# Editing an antibody Fv against KhpA

The target, the RNA-binding protein KhpA from Bacillaceae: MGQTIELVKTLVKALVEHPEEVHVTEQVQEREVRFRLTVHPEDIRHVIGRRGRTIQAIRTVVAAAMASPGMRIHLEVHQREGVEE

The starting antibody Fv: VH: QVQLLESGGKLVKPGGSLRLSCAASGFTFNKDDMIWIRQAPGKGLEWISYIDPSGDEKIYADSLMGRFTISRDNAKNSLYLQMNSLRTEDTAVYYCARDGLLPNKSGVYSFANDHWGQGTLVTVSS VL: DIVMTQSPLSLPVTPGEPASISCRSSQSLLNSNGLNYLEWYLQKPGQSPQLLIYLASSRASGVPDRFSGSGSGTDFTLKISRVEAEDAGVYYCMQSVEDHDTFGGGTKVEIK

A model of the two together, with the target as the first chain:
Amino acid sequence: MGQTIELVKTLVKALVEHPEEVHVTEQVQEREVRFRLTVHPEDIRHVIGRRGRTIQAIRTVVAAAMASPGMRIHLEVHQREGVEE
Amino acid sequence: QVQLLESGGKLVKPGGSLRLSCAASGFTFNKDDMIWIRQAPGKGLEWISYIDPSGDEKIYADSLMGRFTISRDNAKNSLYLQMNSLRTEDTAVYYCARDGLLPNKSGVYSFANDHWGQGTLVTVSS
Amino acid sequence: DIVMTQSPLSLPVTPGEPASISCRSSQSLLNSNGLNYLEWYLQKPGQSPQLLIYLASSRASGVPDRFSGSGSGTDFTLKISRVEAEDAGVYYCMQSVEDHDTFGGGTKVEIK
């Protein structure tokens, strides 16, 4: 789990123009892990990609790196709390 | 407020060419994906083309058979559709739309066509 | 391409009554991120289309709460809890899970 969140951070930071604005948290449930991402508003599109293709690719790599069969992995880009640029 | 205005629709003969324009205002045009959608008279909506903010990624419906080219000029806040080898089945109202980046109730972002122009009519007839 | 099938094709409704529109896709619209890439648009008479719902259930800005979207995978529904005169028009579903977006054939809602 700790290595997985660092992989998520590394991949997202490589896609953005403002890597210092990347924040990732995780929420673990019985058969599910959710990674909540916030990034600079200008970078949201770079992380998601057209039709979610980029964020789906990140999820695929992260899922392959986890040794937890049957675990569902979600990556979601969220609106930054309390701050507008 | 976001505004999109198509222009250039007119009557053309089969085999002809036509360039449509879409003038954008009220948003940062060079940061948004843009889409062309058409609607033949009395028919439903048909997605036809997409272009990313930089203009490097372009996608077309297979039905166009390579006859159309989408482009953008970010300095002029303008989107274009070059239509060649026009056929009668290309007769339609052509809309431009912004594929906007929207948060849902939970704050999760996704894309959707959140703003549409008024449309411009292209008629292909002898 | 993903085929989008809407039913009914035409839906006459008395003002104040509920309405329900079905949309089925030939392939799942559920992305591996857990989100359904399904949108609903309304085209009022003489107007360009407007976005109502995205991600199957999220209302676009300014859309009244009488509109609700539901469903997952291949089966989706748009409901209007209490139809008003201004709701007349053609409703389209659209998938945005693949490179080539596709629209359903439309459902014409008529106020009787």

The site is rich in arginine. Antibody aspartates pair with target R45, R50, R51 and R53, while heavy CDR-H3 covers the target's helical I44 and I48 and runs along its strand at E76 to H78.

All structures and binding outcomes here come from computation, not measurement. Antibody residues are marked heavy or light and numbered sequentially along each chain. Each variant is made from, and compared with, the best design so far, called the reference.

## 1. Light S32→P

Does light S32→P raise predicted binding? It doesn't; binding is about flat. In CDR-L1, serine rests against target R59, whereas proline rests against target Q56. Contacts with target R45 and R50 appear elsewhere without a clear benefit, and the starting design remains the reference.

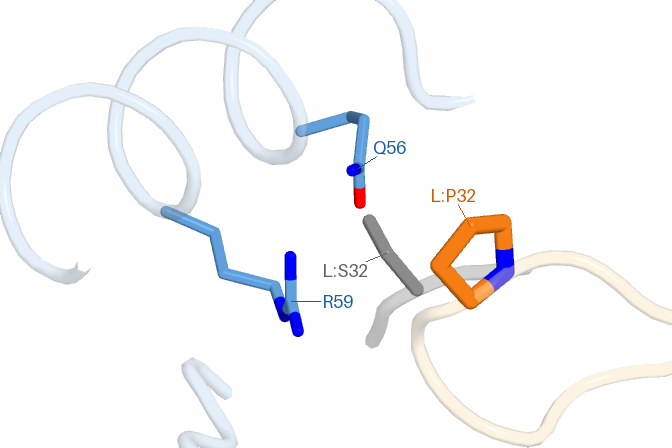
Light S32→P near target Q56 and R59, with the old side chain gray, the new one orange and target residues blue. The close-ups each come from a single predicted structure, whose polar contacts are dashed; the text counts only contacts that most of the models share.

## 2. Heavy F111→Q

Is heavy F111→Q a gain or a loss for predicted binding? Seemingly neither, and it is not kept. The CDR-H3 ring's packing against target R45 and I48 gives way to a hydrogen bond with the backbone of target R51, which also gains a salt bridge from light E39. The new polar contacts may offset the lost packing.

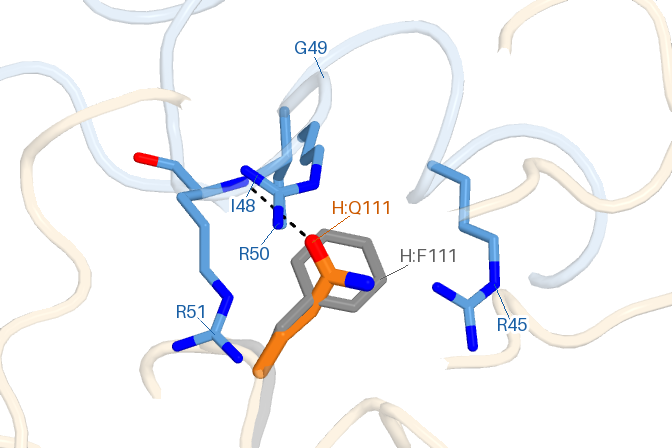
Heavy F111→Q among target R45, I48, G49, R50 and R51.

## 3. Light D101→Q

If light D101→Q were the only difference from the reference, would predicted binding remain the same? Yes, roughly, so the reference stands. This CDR-L3 aspartate forms a salt bridge with target R51, which neutral glutamine only leans against. Heavy D99 also pairs with that arginine, perhaps making one charge dispensable.

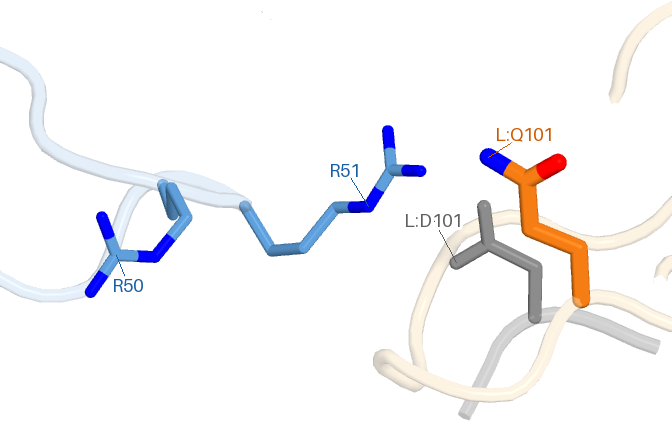
Light D101→Q beside target R50 and R51.

## 4. Heavy D32→E and V108→L

Do heavy D32→E and V108→L together improve affinity? No, predicted affinity is essentially unchanged, and neither is kept. In CDR-H1, the longer glutamate turns a glancing contact with target R45 into a salt bridge. In CDR-H3, leucine lies against target E76 and H78 just as valine does. An extra salt bridge need not make a better design.

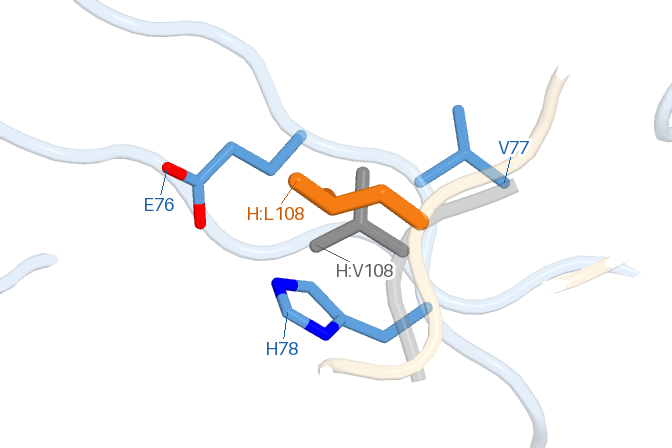
Heavy V108→L beside target E76, V77 and H78.

## 5. Heavy Y109→W

Is heavy Y109→W likely to gain or lose affinity? It is predicted to gain, and becomes the reference. Tryptophan keeps this CDR-H3 position's contacts with target I44, V77 and Q79, gives up target H78 and reaches target I48. It still hydrogen-bonds to the backbone of target V77, now joined by heavy G107, although heavy S106 and V108 each lose a strand contact. The larger ring probably covers the hydrophobic patch between helix and strand more fully.

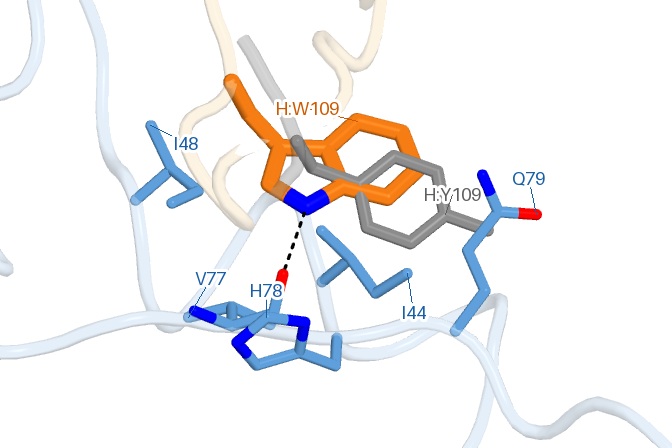
Heavy Y109→W among target I44, I48, V77, H78 and Q79.

## 6. Heavy L101→P

Is heavy L101→P bad news for binding? Yes, predicted binding suffers badly, and leucine stays. In the reference, this CDR-H3 residue sits against target I44 and R45. The variant cannot be placed reliably on the target, so its contacts are unknown. Proline may both remove hydrophobic packing and distort the loop's backbone.

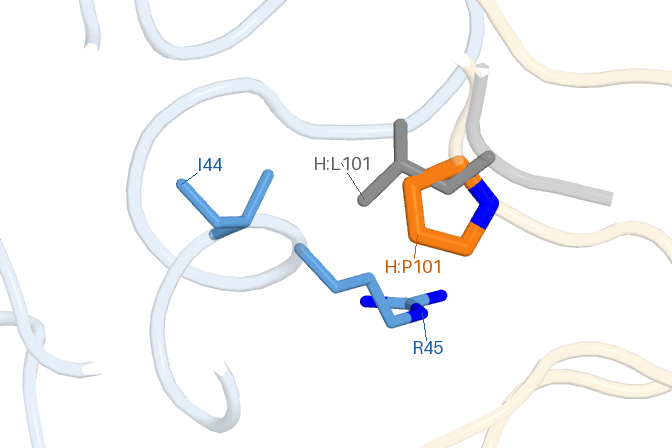
Heavy L101→P with target I44 and R45.

## 7. Heavy S106→A

Does heavy S106→A raise predicted binding? It doesn't; it lowers it, and is dropped. This CDR-H3 serine only grazes target E76 and H78. With alanine, a backbone hydrogen bond to target H78 appears, but the one between heavy G107 and target V77 disappears. The loop may therefore sit less well along the strand.

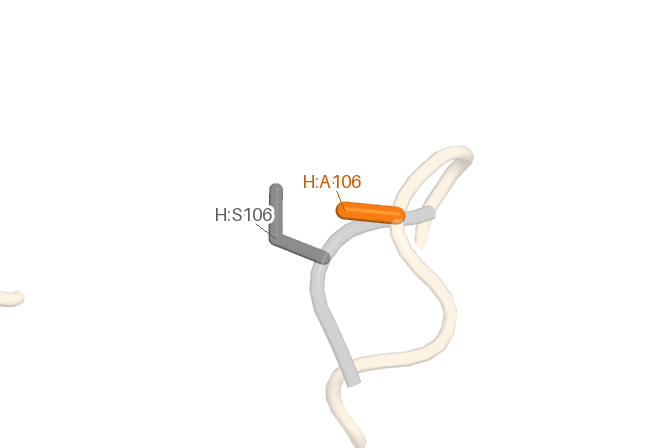
Heavy S106→A, with no target residue close enough to be drawn.

## 8. Light S32→P

With heavy W109 in place, is light S32→P a gain or a loss? Seemingly a wash for predicted binding, so the reference holds. Serine here donates or accepts a hydrogen bond with target Q56, while proline only brushes target Q56 and R59. That bond appears to be worth little, perhaps because water can replace it.

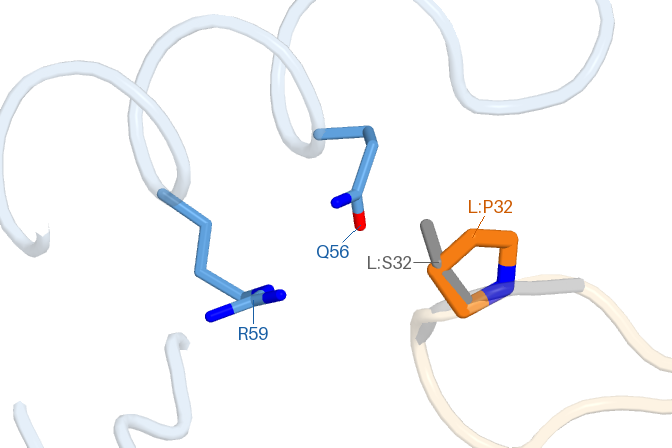
Light S32→P beside target Q56 and R59.

## 9. Heavy S106→N

Would binding remain the same with heavy S106→N as the only edit? Yes, it is expected to stay about level, and serine is retained. Both side chains make only faint contact with target E76 and H78. Since asparagine is tolerated and alanine is not, a small polar residue may help the loop hold its shape.

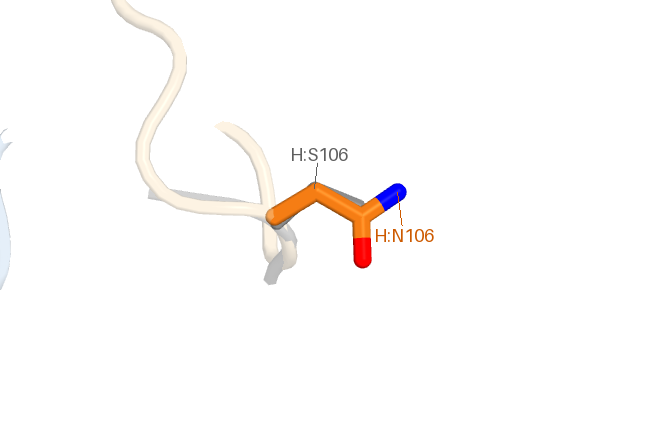
Heavy S106→N, with no target residue near enough to show.

## 10. Heavy L101→Q and F111→Y

Do heavy L101→Q and F111→Y together improve affinity? No, they sharply reduce predicted affinity, and both are discarded. In the reference, the leucine touches target I44 and R45, and the phenylalanine target R45 and R50. The variant yields no trustworthy bound arrangement. Making both CDR-H3 residues more polar may spoil their packing, but the blame cannot be divided.

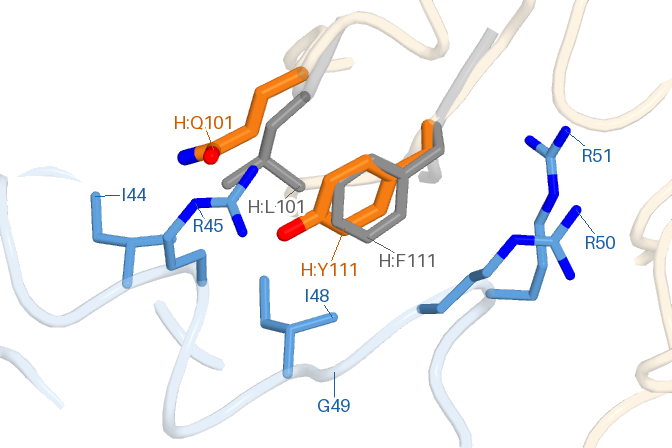
Heavy L101→Q and F111→Y with target I44, R45 and I48 to R51.

## 11. Light S96→D

Is light S96→D likely to gain or lose affinity? A gain is predicted, and this variant becomes the reference. The CDR-L3 serine meets target R51 through packing and a backbone hydrogen bond, whereas aspartate forms a salt bridge with it. Light Y37 and D99 also gain bonds to that residue. A negative charge here plausibly settles the arginine into the light chain.

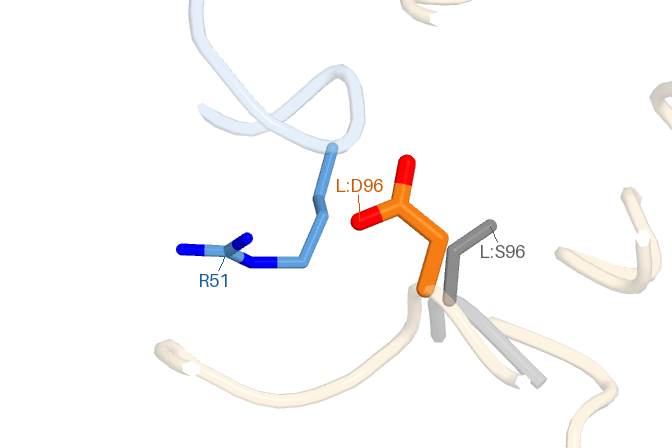
Light S96→D beside target R51.

## 12. Heavy D33→Y and light Y37→D

Are heavy D33→Y and light Y37→D bad news together? Yes, predicted binding falls steeply, and neither is kept. Heavy D33 has no stable target contact in this reference, and tyrosine there reaches target R50. Light Y37 lies against target R51 and hydrogen-bonds to its backbone, while aspartate there does neither. Light D99 also loses its bridge to target R51. A looser hold on that arginine may contribute, though the edits are not separated.

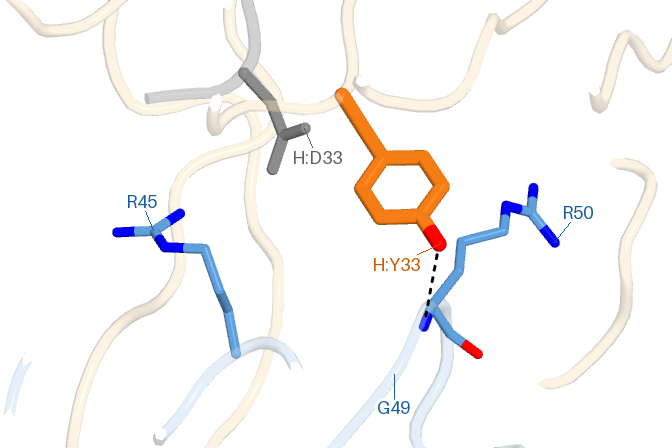
Heavy D33→Y near target R45, G49 and R50.

## 13. Heavy S106→A and light D96→A

Do heavy S106→A and light D96→A raise predicted binding? They don't; they lower it, and the reference stands. Light A96 touches target R51 but cannot form the salt bridge. Heavy A106 again turns a faint contact into a backbone hydrogen bond with target H78. The antibody shifts, and heavy G107 and W109 lose their bonds to target V77. The heavy edit is unfavorable alone in variant 7, so the lost charge may be only part of the cause.

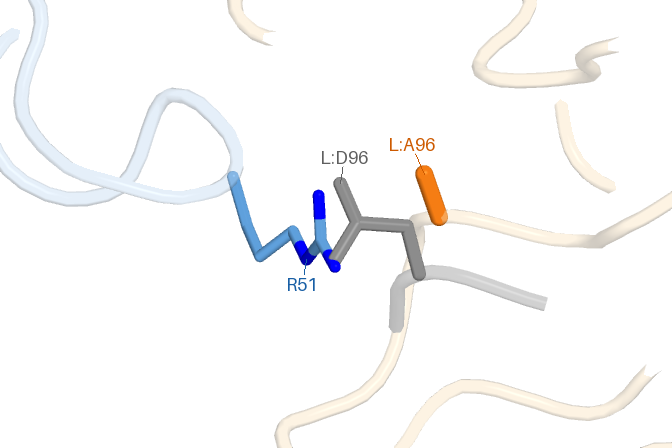
Light D96→A beside target R51.

## 14. Light E98→H

Is light E98→H a gain or a loss for predicted binding? Seemingly a loss, so glutamate stays. This CDR-L3 residue makes a backbone hydrogen bond with target R51, which histidine hardly reaches. Light Y37 and D99 lose bonds to the same arginine, suggesting that the edit disturbs the acidic cradle around it.

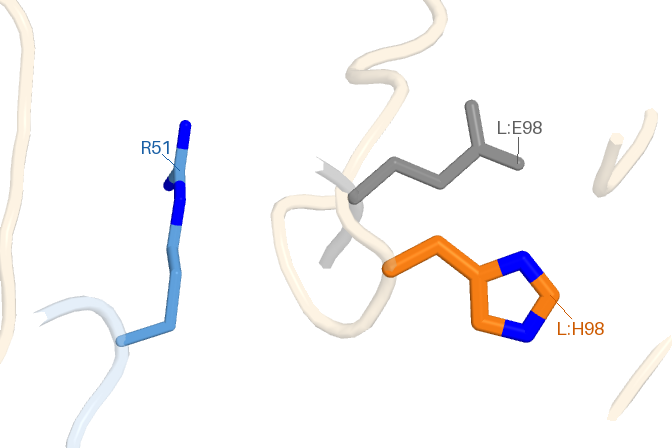
Light E98→H beside target R51.

## 15. Light N33→A

If light N33→A were the only difference, would predicted binding remain the same? Yes, approximately, and the reference is unchanged. The CDR-L1 asparagine rests on target Q56, while alanine just skims target R59. Elsewhere, hydrogen bonds to target Q56 and R51 appear as salt bridges to target R45 and R51 and packing on target Q79 go. These changes may roughly cancel.

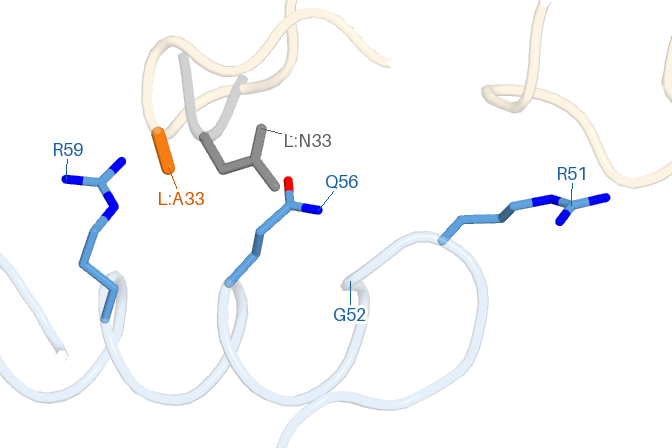
Light N33→A near target R51, G52, Q56 and R59.

## 16. Light Y37→N

Is light Y37→N a gain-of-affinity edit? No, it reduces predicted affinity and is dropped. The CDR-L1 tyrosine offers target R51 both a packing surface and a hydrogen bond to its backbone. Asparagine makes no lasting contact, and salt bridges to target R50 and R51 are lost elsewhere. Like aspartate in variant 12, it is probably too short to replace the ring.

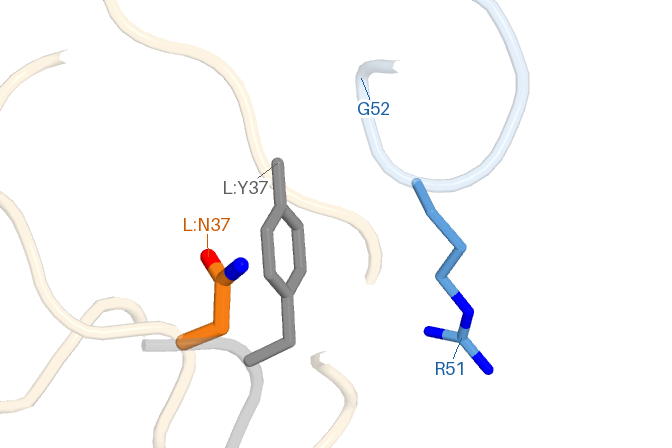
Light Y37→N near target R51 and G52.

## 17. Heavy V108→Q and light S32→P

Is a variant with heavy V108→Q and light S32→P likely to gain or lose affinity? It is predicted to gain, and both edits enter the reference. Heavy V108 has no persistent target contact by now, whereas glutamine hydrogen-bonds to the backbone of target L75, plausibly extending the grip on the strand. Light position 32 grazes target Q56 before and after. Proline alone is neutral in earlier references, but glutamine is never tried alone, so the credit goes to the pair.

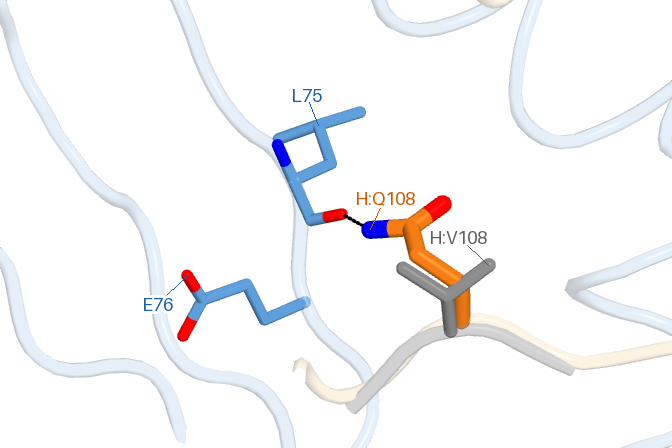
Heavy V108→Q beside target L75 and E76.

## 18. Heavy D32→G and light N33→A

Are heavy D32→G and light N33→A bad news for binding? No, good news: predicted binding rises, and both are kept. Glycine gives up the aspartate's salt bridge with target R45. Alanine trims faint contacts with target R51, G52 and Q56 to the last alone, and light V97 loses a backbone hydrogen bond to target R51. The contacts do not explain this gain, and neither edit can claim it alone.

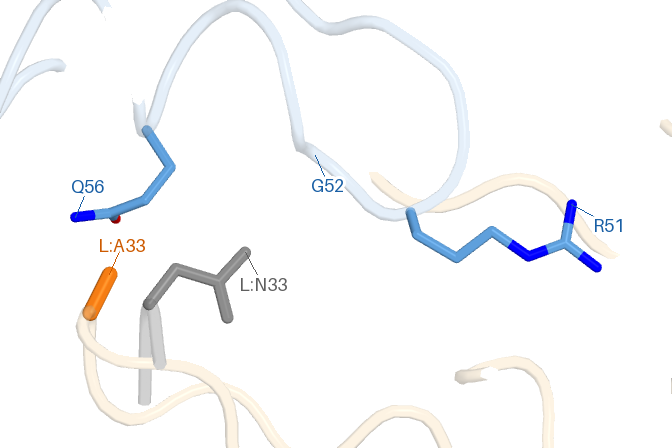
Light N33→A near target R51, G52 and Q56.

## The resulting design

The best design overall is variant 18: VH: QVQLLESGGKLVKPGGSLRLSCAASGFTFNKGDMIWIRQAPGKGLEWISYIDPSGDEKIYADSLMGRFTISRDNAKNSLYLQMNSLRTEDTAVYYCARDGLLPNKSGQWSFANDHWGQGTLVTVSS VL: DIVMTQSPLSLPVTPGEPASISCRSSQSLLNPAGLNYLEWYLQKPGQSPQLLIYLASSRASGVPDRFSGSGSGTDFTLKISRVEAEDAGVYYCMQDVEDHDTFGGGTKVEIK

It carries heavy D32→G, V108→Q and Y109→W with light S32→P, N33→A and S96→D, and is predicted to bind far better than the start.

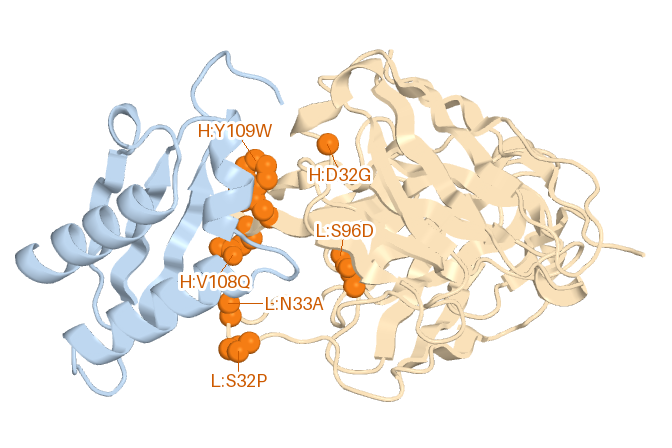
The whole final complex, with the target pale blue, the antibody pale orange and side chains that differ from the start as orange spheres.

## What does KhpA want from a binder?

The predictions favor hydrophobic bulk in CDR-H3: tryptophan at heavy 109 over target I44, I48 and V77, and leucine at heavy 101 against target I44 and R45. Alongside these, they favor hydrogen bonds to the target strand's backbone, supplied by heavy G107, Q108 and W109, and a small polar residue at heavy 106.

They also favor acids and aromatic rings around the arginines. Target R51 is held by light D96 and D101, by light Y37, and by backbone bonds with light E98 and D99. Heavy D33 pairs with target R45 and R50, heavy D99 with target R50, and light D99 with target R53. Not every salt bridge seems necessary, since light D101 tolerates glutamine in the starting design and the best design lacks heavy D32.

The predictions argue against proline at heavy 101, alanine at heavy 106, histidine at light 98 and a short polar side chain at light 37. They also disfavor glutamine at heavy 101 combined with tyrosine at heavy 111.